The target is glutaredoxin-1: MSKAFVDGLLQSHKVVVFSKSYCPYCHKARSALDSVNVKPDALQWIEIDDRKDCDEIQNYLGSLTGARSVPRVFINGKFFGGGDDTAAAAKNGKLAKLLQEAGAI

The starting binder is a nanobody: QVQLQESGGGLVQAGGSLRLSCAASGYTISDLLNAWYRQAPGKEREFVAAIFKNDETVYADSVKGRFTISRDNAKNTVYLQMNSLKPEDTAVYYCAAVRHTLGDWTVYWGQGTQVTVSS

Folding the sequences together gives this model.
């Protein structure tokens, strides 16, 4: 089910991003993660736009994070932010530091 | 009513350049996120570039460093400058305006303009 799917990813991956493939803000988040050289094995990038349970996933992410919108970026199973938050953190060095502590870079 | 009309497509040799234009009406381009997408035959439509209201830009990895999105607010027109074109850039290119409200987003699409890059 959608809750179990989301929770399983968050428990088993260092960085998880829920995304829609054509969302410009999701591309902003991806560019930010790439700029700090996140390891491919550490990053789980989930495109939800063609999933039958897309709306259920967004509803559950809304309950976890306060918003249904994508991207939803999680680090070490904890909600980190959306696309603008991730880009800002890449620019000020916070993202690289957090990912290094998580072993994702 | 939001309307978008692309122009500037055509046939170009690999390594060449084209500039696509998107004339917008029914809204002011600085009020929305503006973007370009493309669709190659037999493929899903994919993101190319976006310019946000604050003029920040984002590009797909496959075009970064080669393509530049820009806009001219006086002409209400969005541009895509495409340099160092490759055969894999061959696609129909779509201009889009993106309204992000109500917890999701609405995309207004243009008609598309064909870009063909010969090897």
């Amino acid at each position: 089910m959608s809750k179990a799917f989301v929770d399983g990813l968050l428990q088993s991956h260092k960085v998880v991003v829920f995304s829609k493939s054509y969302c410009p803000y999701c591309h902003k988040a991806r560019s930010a993660l790439d700029s700090v050289n996140v390891k491919p094995d550490a990053l789980q990038w989930i495109e939800i736009d063609d999933r039958k349970d897309c709306d259920e996933i967004q509803n559950y992410l809304g309950s976890l994070t306060g918003a249904r919108s994508v991207p939803r970026v999680f680090i070490n199973g904890k909600f980190f932010g959306g696309g603008d938050d991730t880009a800002a953190a890449a620019k000020n060095g916070k993202l690289a530091k957090l990912l290094q502590e998580a072993g994702a870079i | 009513q939001v309307q978008l009309q692309e122009s500037g497509g055509g046939l170009v040799q690999a390594g060449g350049s084209l500039r696509l234009s998107c004339a917008a009406s029914g809204y002011t381009i600085s009020d929305l996120l503006n973007a370009w997408y493309r669709q190659a035959p037999g493929k899903e439509r994919e993101f190319v570039a976006a310019i946000f209201k604050n003029d920040e830009t984002v590009y797909a990895d496959s075009v970064k460093g080669r393509f530049t999105i820009s806009r001219d607010n006086a002409k209400n027109t969005v541009y895509l400058q495409m340099n160092s074109l490759k055969p894999e850039d061959t696609a129909v290119y779509y201009c889009a305006a993106v309204r992000h409200t109500l917890g999701d987003w609405t995309v207004y699409w243009g008609q598309g303009t064909q870009v063909t890059v010969s090897s």

The site centres on target residues Y22, C23, P24 and Y25, where a loop enters a helix carrying H27 and K28. Target K91 and a loop bearing R68 and S69 also belong to it. Numbering is sequential along each chain and follows no antibody scheme.

Every structure and outcome here is computed, from models of the interface, rather than measured. Each mutant is made from, and compared with, the best design so far, called the template.

## V98L + W105Y

In the binder's CDR3, V98 has no steady contact, while W105 lies against target C23 and P24. How is binding predicted to respond?

It improves, and this mutant becomes the template. L98 reaches target P24, and Y105 rests on C23 and Y25. The longer leucine may cover the nonpolar proline ring better, though neither mutation is tested alone.

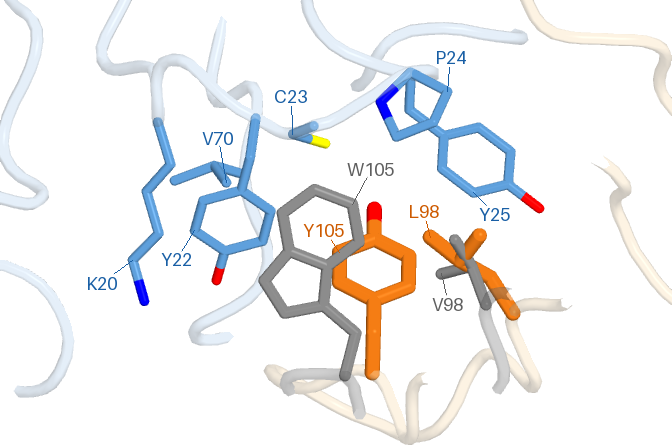
V98L and W105Y near target C23, P24 and Y25, with old side chains gray, new ones orange and target residues blue. Only one of the repeated predictions is pictured each time, with dashes for its possible hydrogen bonds; the description keeps to bonds found in a majority of the models.

## F52H + H100M

Binder F52, in CDR2, contacts target P24, Y25 and K28; H100, in CDR3, meets Y25. Would this mutant be expected to bind less well than the template?

Yes, far less well, and it is discarded. No reliable binding arrangement emerges. Histidine may be too small and polar to replace the phenyl ring, but H100M could also contribute.

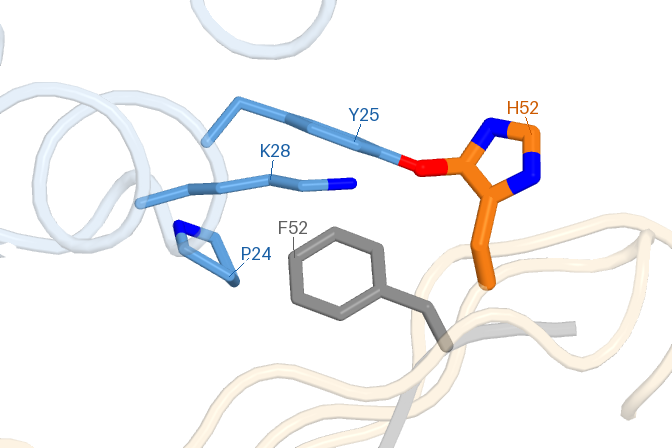
F52H beside target P24, Y25 and K28.

## L33G + V58G

Binder L33, in CDR1, touches target P24 and Y25; V58, in CDR2, touches H27 and K28. Is the mutant a stronger or weaker predicted binder?

A much weaker one, so the template stays. Its placement is uncertain. Two glycines plausibly strip away nonpolar contact and loosen the backbone.

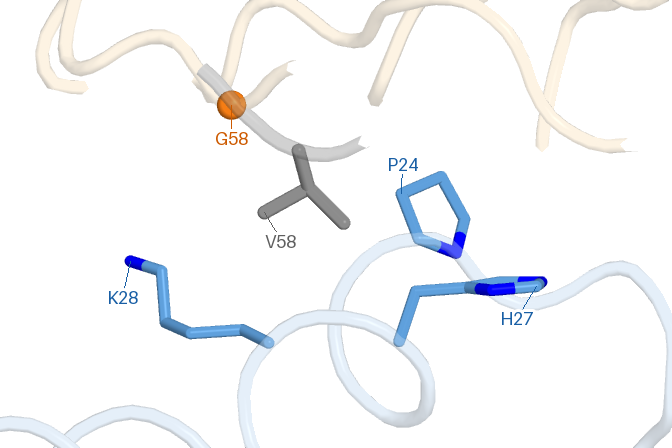
V58G near target P24, H27 and K28.

## E56W + V58Y

In the binder's CDR2, E56 forms salt bridges with target K28 and K91, and V58 sits against H27 and K28. Is there any predicted binding penalty?

Yes, a large one, and neither mutation is kept. The complex cannot be modelled with confidence. Losing the charge that pairs with the lysines, crowding from two large rings, or both may be responsible.

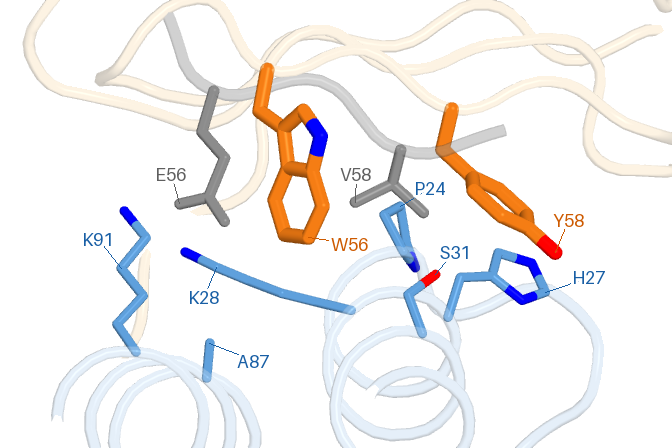
E56W and V58Y with target H27, K28 and K91.

## N34M + V58L

Binder N34, in CDR1, makes no lasting contact, whereas V58 leans on target H27 and K28. Briefly, what happens to predicted binding?

It improves, and both mutations carry forward. M34 still lacks a steady contact, and L58 keeps the same partners, perhaps fitting them more closely. Binder Y37 gains a hydrogen bond to target H27, and binder G103 a backbone hydrogen bond to target S69. An indirect contribution from M34 remains possible.

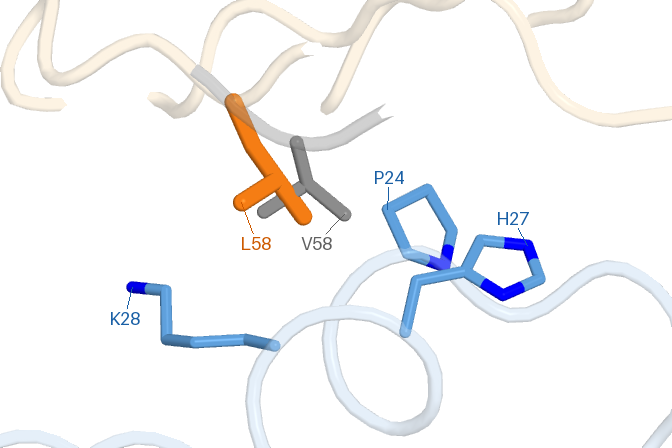
V58L beside target P24, H27 and K28.

## L33V + K53P + L98F

Binder L33 contacts target P24 and Y25, L98 contacts P24, and K53, in CDR2, has no steady partner. What do these mutations do to predicted affinity?

Nothing meaningful, so the template stands. V33 keeps the old contacts, P53 grazes target Y25, and F98 adds Y22. However, binder G103 loses its bond to target S69, and binder D104 its salt bridge to target R68. Gains and losses may cancel.

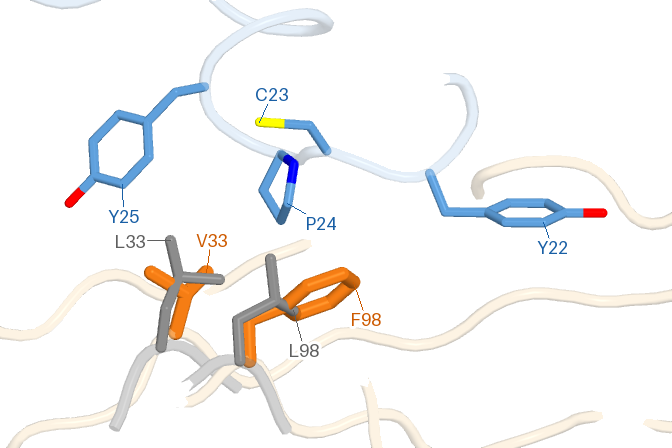
L33V and L98F near target Y22, P24 and Y25.

## F52Y + L98F + D104N

Binder F52 covers target P24, Y25 and K28, and L98 touches P24. D104, in CDR3, pairs with target K20 and R68. How does modelled binding fare?

It is severely impaired, and the mutant is dropped without a dependable structure. Since L98F was tolerated in the previous combination, suspicion falls on the added hydroxyl at 52 or the lost charge at 104.

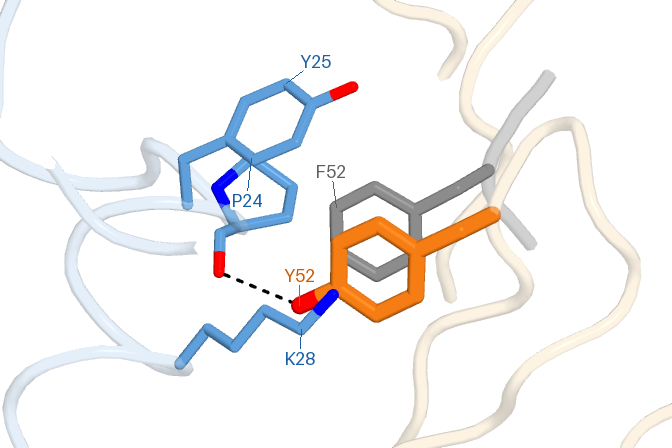
F52Y with target P24, Y25 and K28.

## L33W + L102T + D104Y

Binder L33 rests on target P24 and Y25. In CDR3, L102 brushes target R68, and D104 forms salt bridges with K20 and R68. Would predicted binding fall below the template's?

Yes, far below, so nothing carries forward. The binder finds no convincing position. Tryptophan may overfill the space at 33, and tyrosine cannot supply aspartate's negative charge.

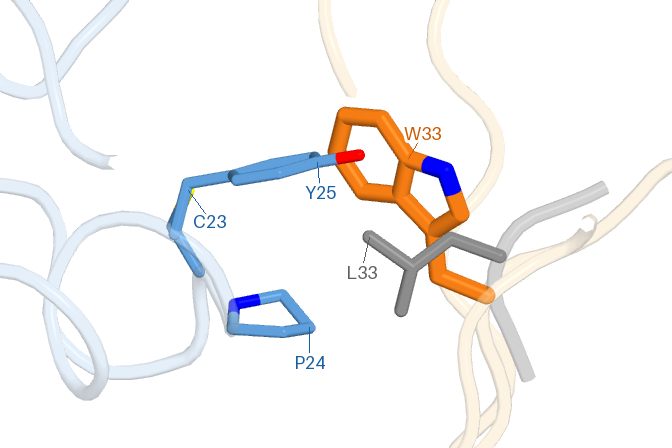
L33W beside target C23, P24 and Y25.

## A35L + F52L + D104T

Binder A35, in CDR1, just reaches target P24; F52 contacts P24, Y25 and K28; and D104 pairs with K20 and R68. Should we expect a stronger binder or a weaker one?

A far weaker one is predicted, and the template stays. The new contacts are uncertain. Added bulk near target P24, a lost aromatic ring and a lost charge are all plausible causes.

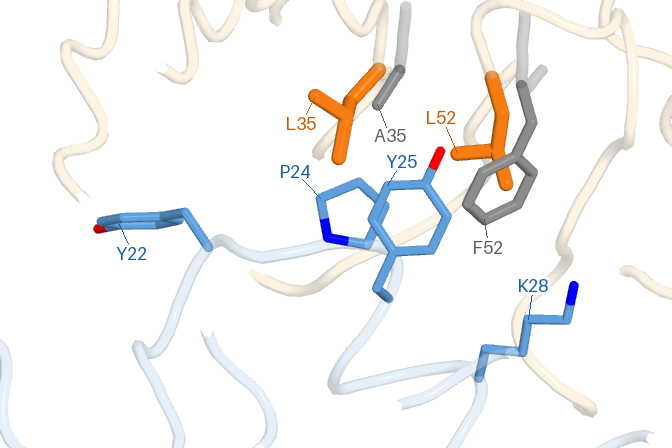
A35L and F52L near target Y22, P24, Y25 and K28.

## H100Y + L102Y

Binder H100 now has no steady contact, and L102 only grazes target R68. Do two tyrosines cost any predicted binding?

No, they bring a gain and join the template. Y100 settles against target Y25, while Y102 has no steady partner. The new aromatic contact may outweigh the loss of binder Y105's contact with Y25 and binder G103's bond to target S69, though the mutations cannot be credited separately.

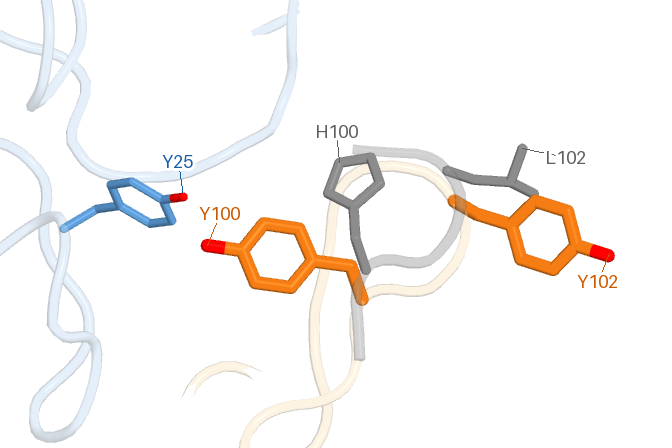
H100Y and L102Y with target Y25.

## L33A

Binder L33 still lies against target P24 and Y25. In short, how does trimming it affect predicted binding?

It improves it, and A33 is kept. Alanine retains contact with target Y25. Binder L98 now reaches target C23, D104 hydrogen-bonds to target Q58, and Y105 replaces Y100 against Y25, although some framework contacts disappear. The smaller side chain may let CDR3 settle more favorably.

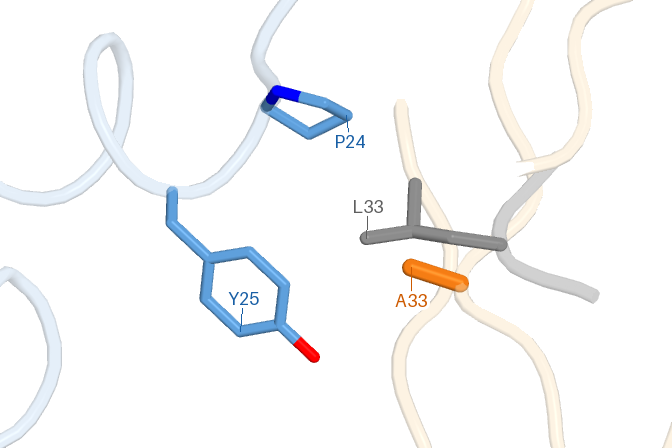
L33A beside target P24 and Y25.

## A33F + F52L + G103F

Binder A33 touches target Y25, F52 spans P24, Y25 and K28, and G103, in CDR3, skims R68 and S69. What happens to computed affinity?

It drops sharply, and the mutant is set aside. No trustworthy arrangement is found. Phenylalanines may crowd two tight positions, while leucine may poorly replace the flat ring at 52.

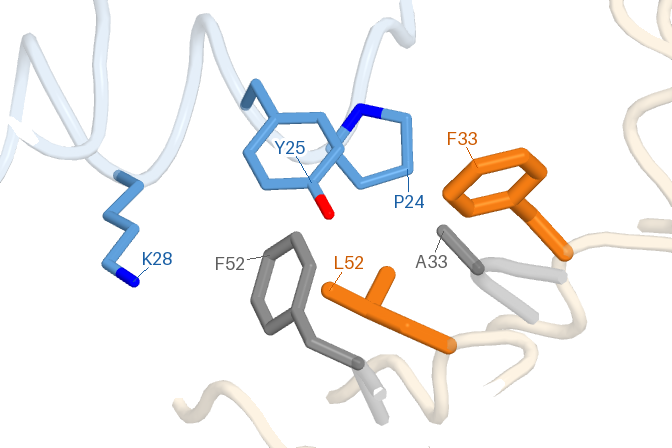
A33F and F52L near target P24, Y25 and K28.

## Y100W

Binder Y100 now makes only glancing contact with target S69. How would you describe predicted binding with tryptophan there?

Essentially unchanged, so Y100 stays. W100 rests on S69 and binder Y37 regains its bond to target H27, but binder Y105 leaves S69. This looks like an even exchange.

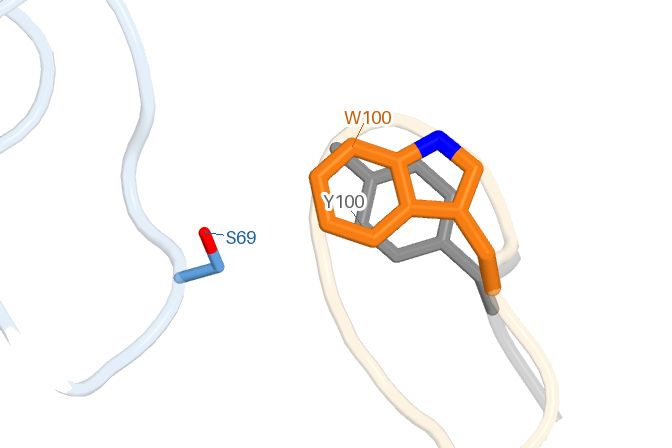
Y100W beside target S69.

## F52W + L58I

Binder F52 sits on target P24, Y25 and K28, and L58 on H27 and K28. Is this mutant predicted to bind less well?

Yes, much less well, and the template is retained. The binding geometry is unresolved. Both positions stay hydrophobic, so shape is the likelier problem: a larger ring at 52 or different branching at 58.

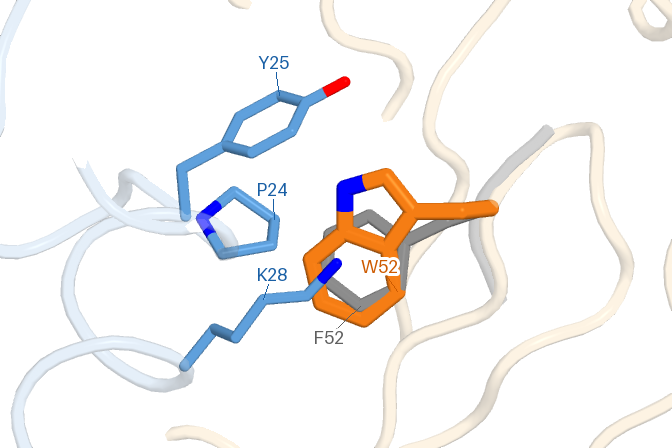
F52W with target P24, Y25 and K28.

## Y100N + V107F

In the binder's CDR3, Y100 brushes target S69 and V107 contacts target Y22. Is modelled binding stronger or weaker?

Far weaker, and both mutations are dropped. N100 has no steady contact, yet F107 spreads across target Y22, C23 and P24. The contacts do not explain so large a loss.

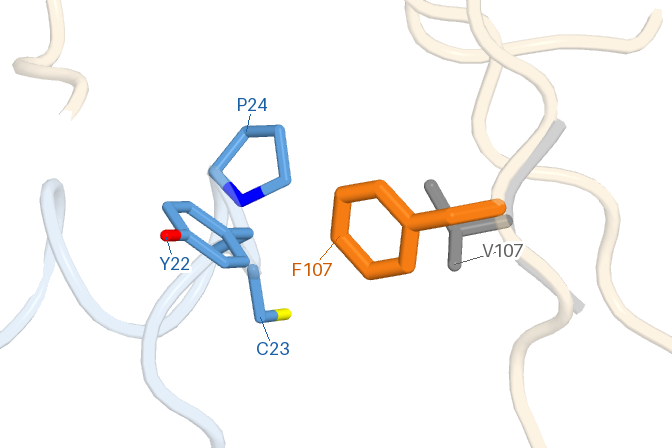
V107F near target Y22, C23 and P24.

## T28P + Y102D

Neither binder T28, in CDR1, nor Y102, in CDR3, steadily touches the target. Is any binding penalty predicted?

None; the result is a gain, and both carry forward. Neither new residue makes a steady contact, so the contacts offer no explanation. Proline might stiffen CDR1, or aspartate might attract the positively charged site from a distance.

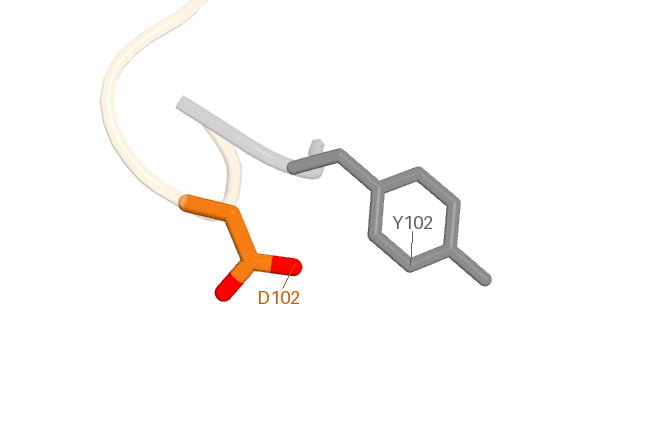
Y102D, with no target residue close enough to be drawn.

## K53P + N54D + D55G

These consecutive residues of the binder's CDR2 have no lasting target contacts. Briefly, what is the expected effect on binding?

An improvement, making this the template. Only P53 reaches the target, lightly, at Y25. Proline and glycine may favor a turn that positions binder F52 and E56, but the contacts alone do not account for the gain.

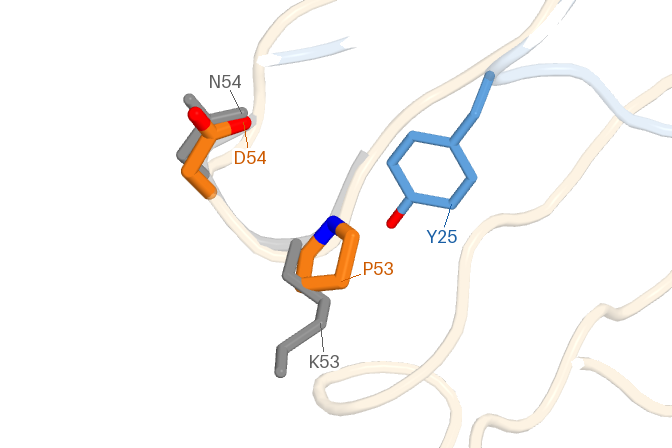
K53P and N54D with target Y25.

## E56Q + L58V + G103T

Binder E56 forms salt bridges with target K28 and K91, L58 contacts H27 and K28, and G103 hydrogen-bonds backbone to backbone with R68 and S69. What do these mutations do to predicted affinity?

They lower it greatly, and the template stays. Q56 only grazes the lysines and target A87, V58 loses H27, and T103 keeps a backbone bond only to R68. Weaker charge pairing, packing and hydrogen bonding may all contribute.

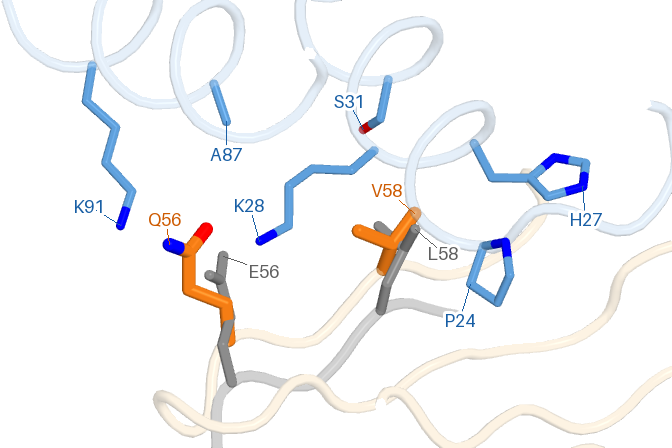
E56Q and L58V near target H27, K28, A87 and K91.

## What the predictions favor

The best design overall is: QVQLQESGGGLVQAGGSLRLSCAASGYPISDLAMAWYRQAPGKEREFVAAIFPDGETLYADSVKGRFTISRDNAKNTVYLQMNSLKPEDTAVYYCAALRYTDGDYTVYWGQGTQVTVSS

It carries T28P + L33A + N34M + K53P + N54D + D55G + V58L + V98L + H100Y + L102D + W105Y. Its interface is modelled with confidence, and its predicted binding is far better than the starting nanobody's.

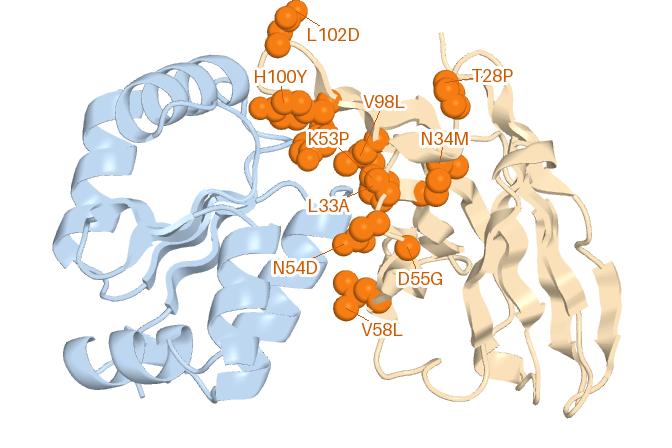
The final complex, with the target pale blue, the binder pale orange and side chains that differ from the start as orange spheres.

The predictions favor closely fitted nonpolar and aromatic side chains over target Y22 to K28. Binder F52 covers P24, Y25 and K28, L58 meets H27 and K28, L98 meets C23 and P24, and Y105 meets Y25 and S69. Binder Y37, V107 and W109 gather around target Y22. At binder position 33, alanine is preferred to leucine, the only gain traced to a single mutation.

Around this core, the predictions favor acidic side chains facing basic ones: binder E56 with target K28 and K91, and binder D104 with target R68. Glycine at binder 103 supplies backbone bonds to target R68 and S69.

They disfavor replacing F52, neutralizing E56 or D104, putting glycine or a large ring at 33 or 58, and enlarging G103, although each was tested only alongside other mutations. Extra contact from bigger rings at 98, 100 or 107 does not by itself promise better predicted binding.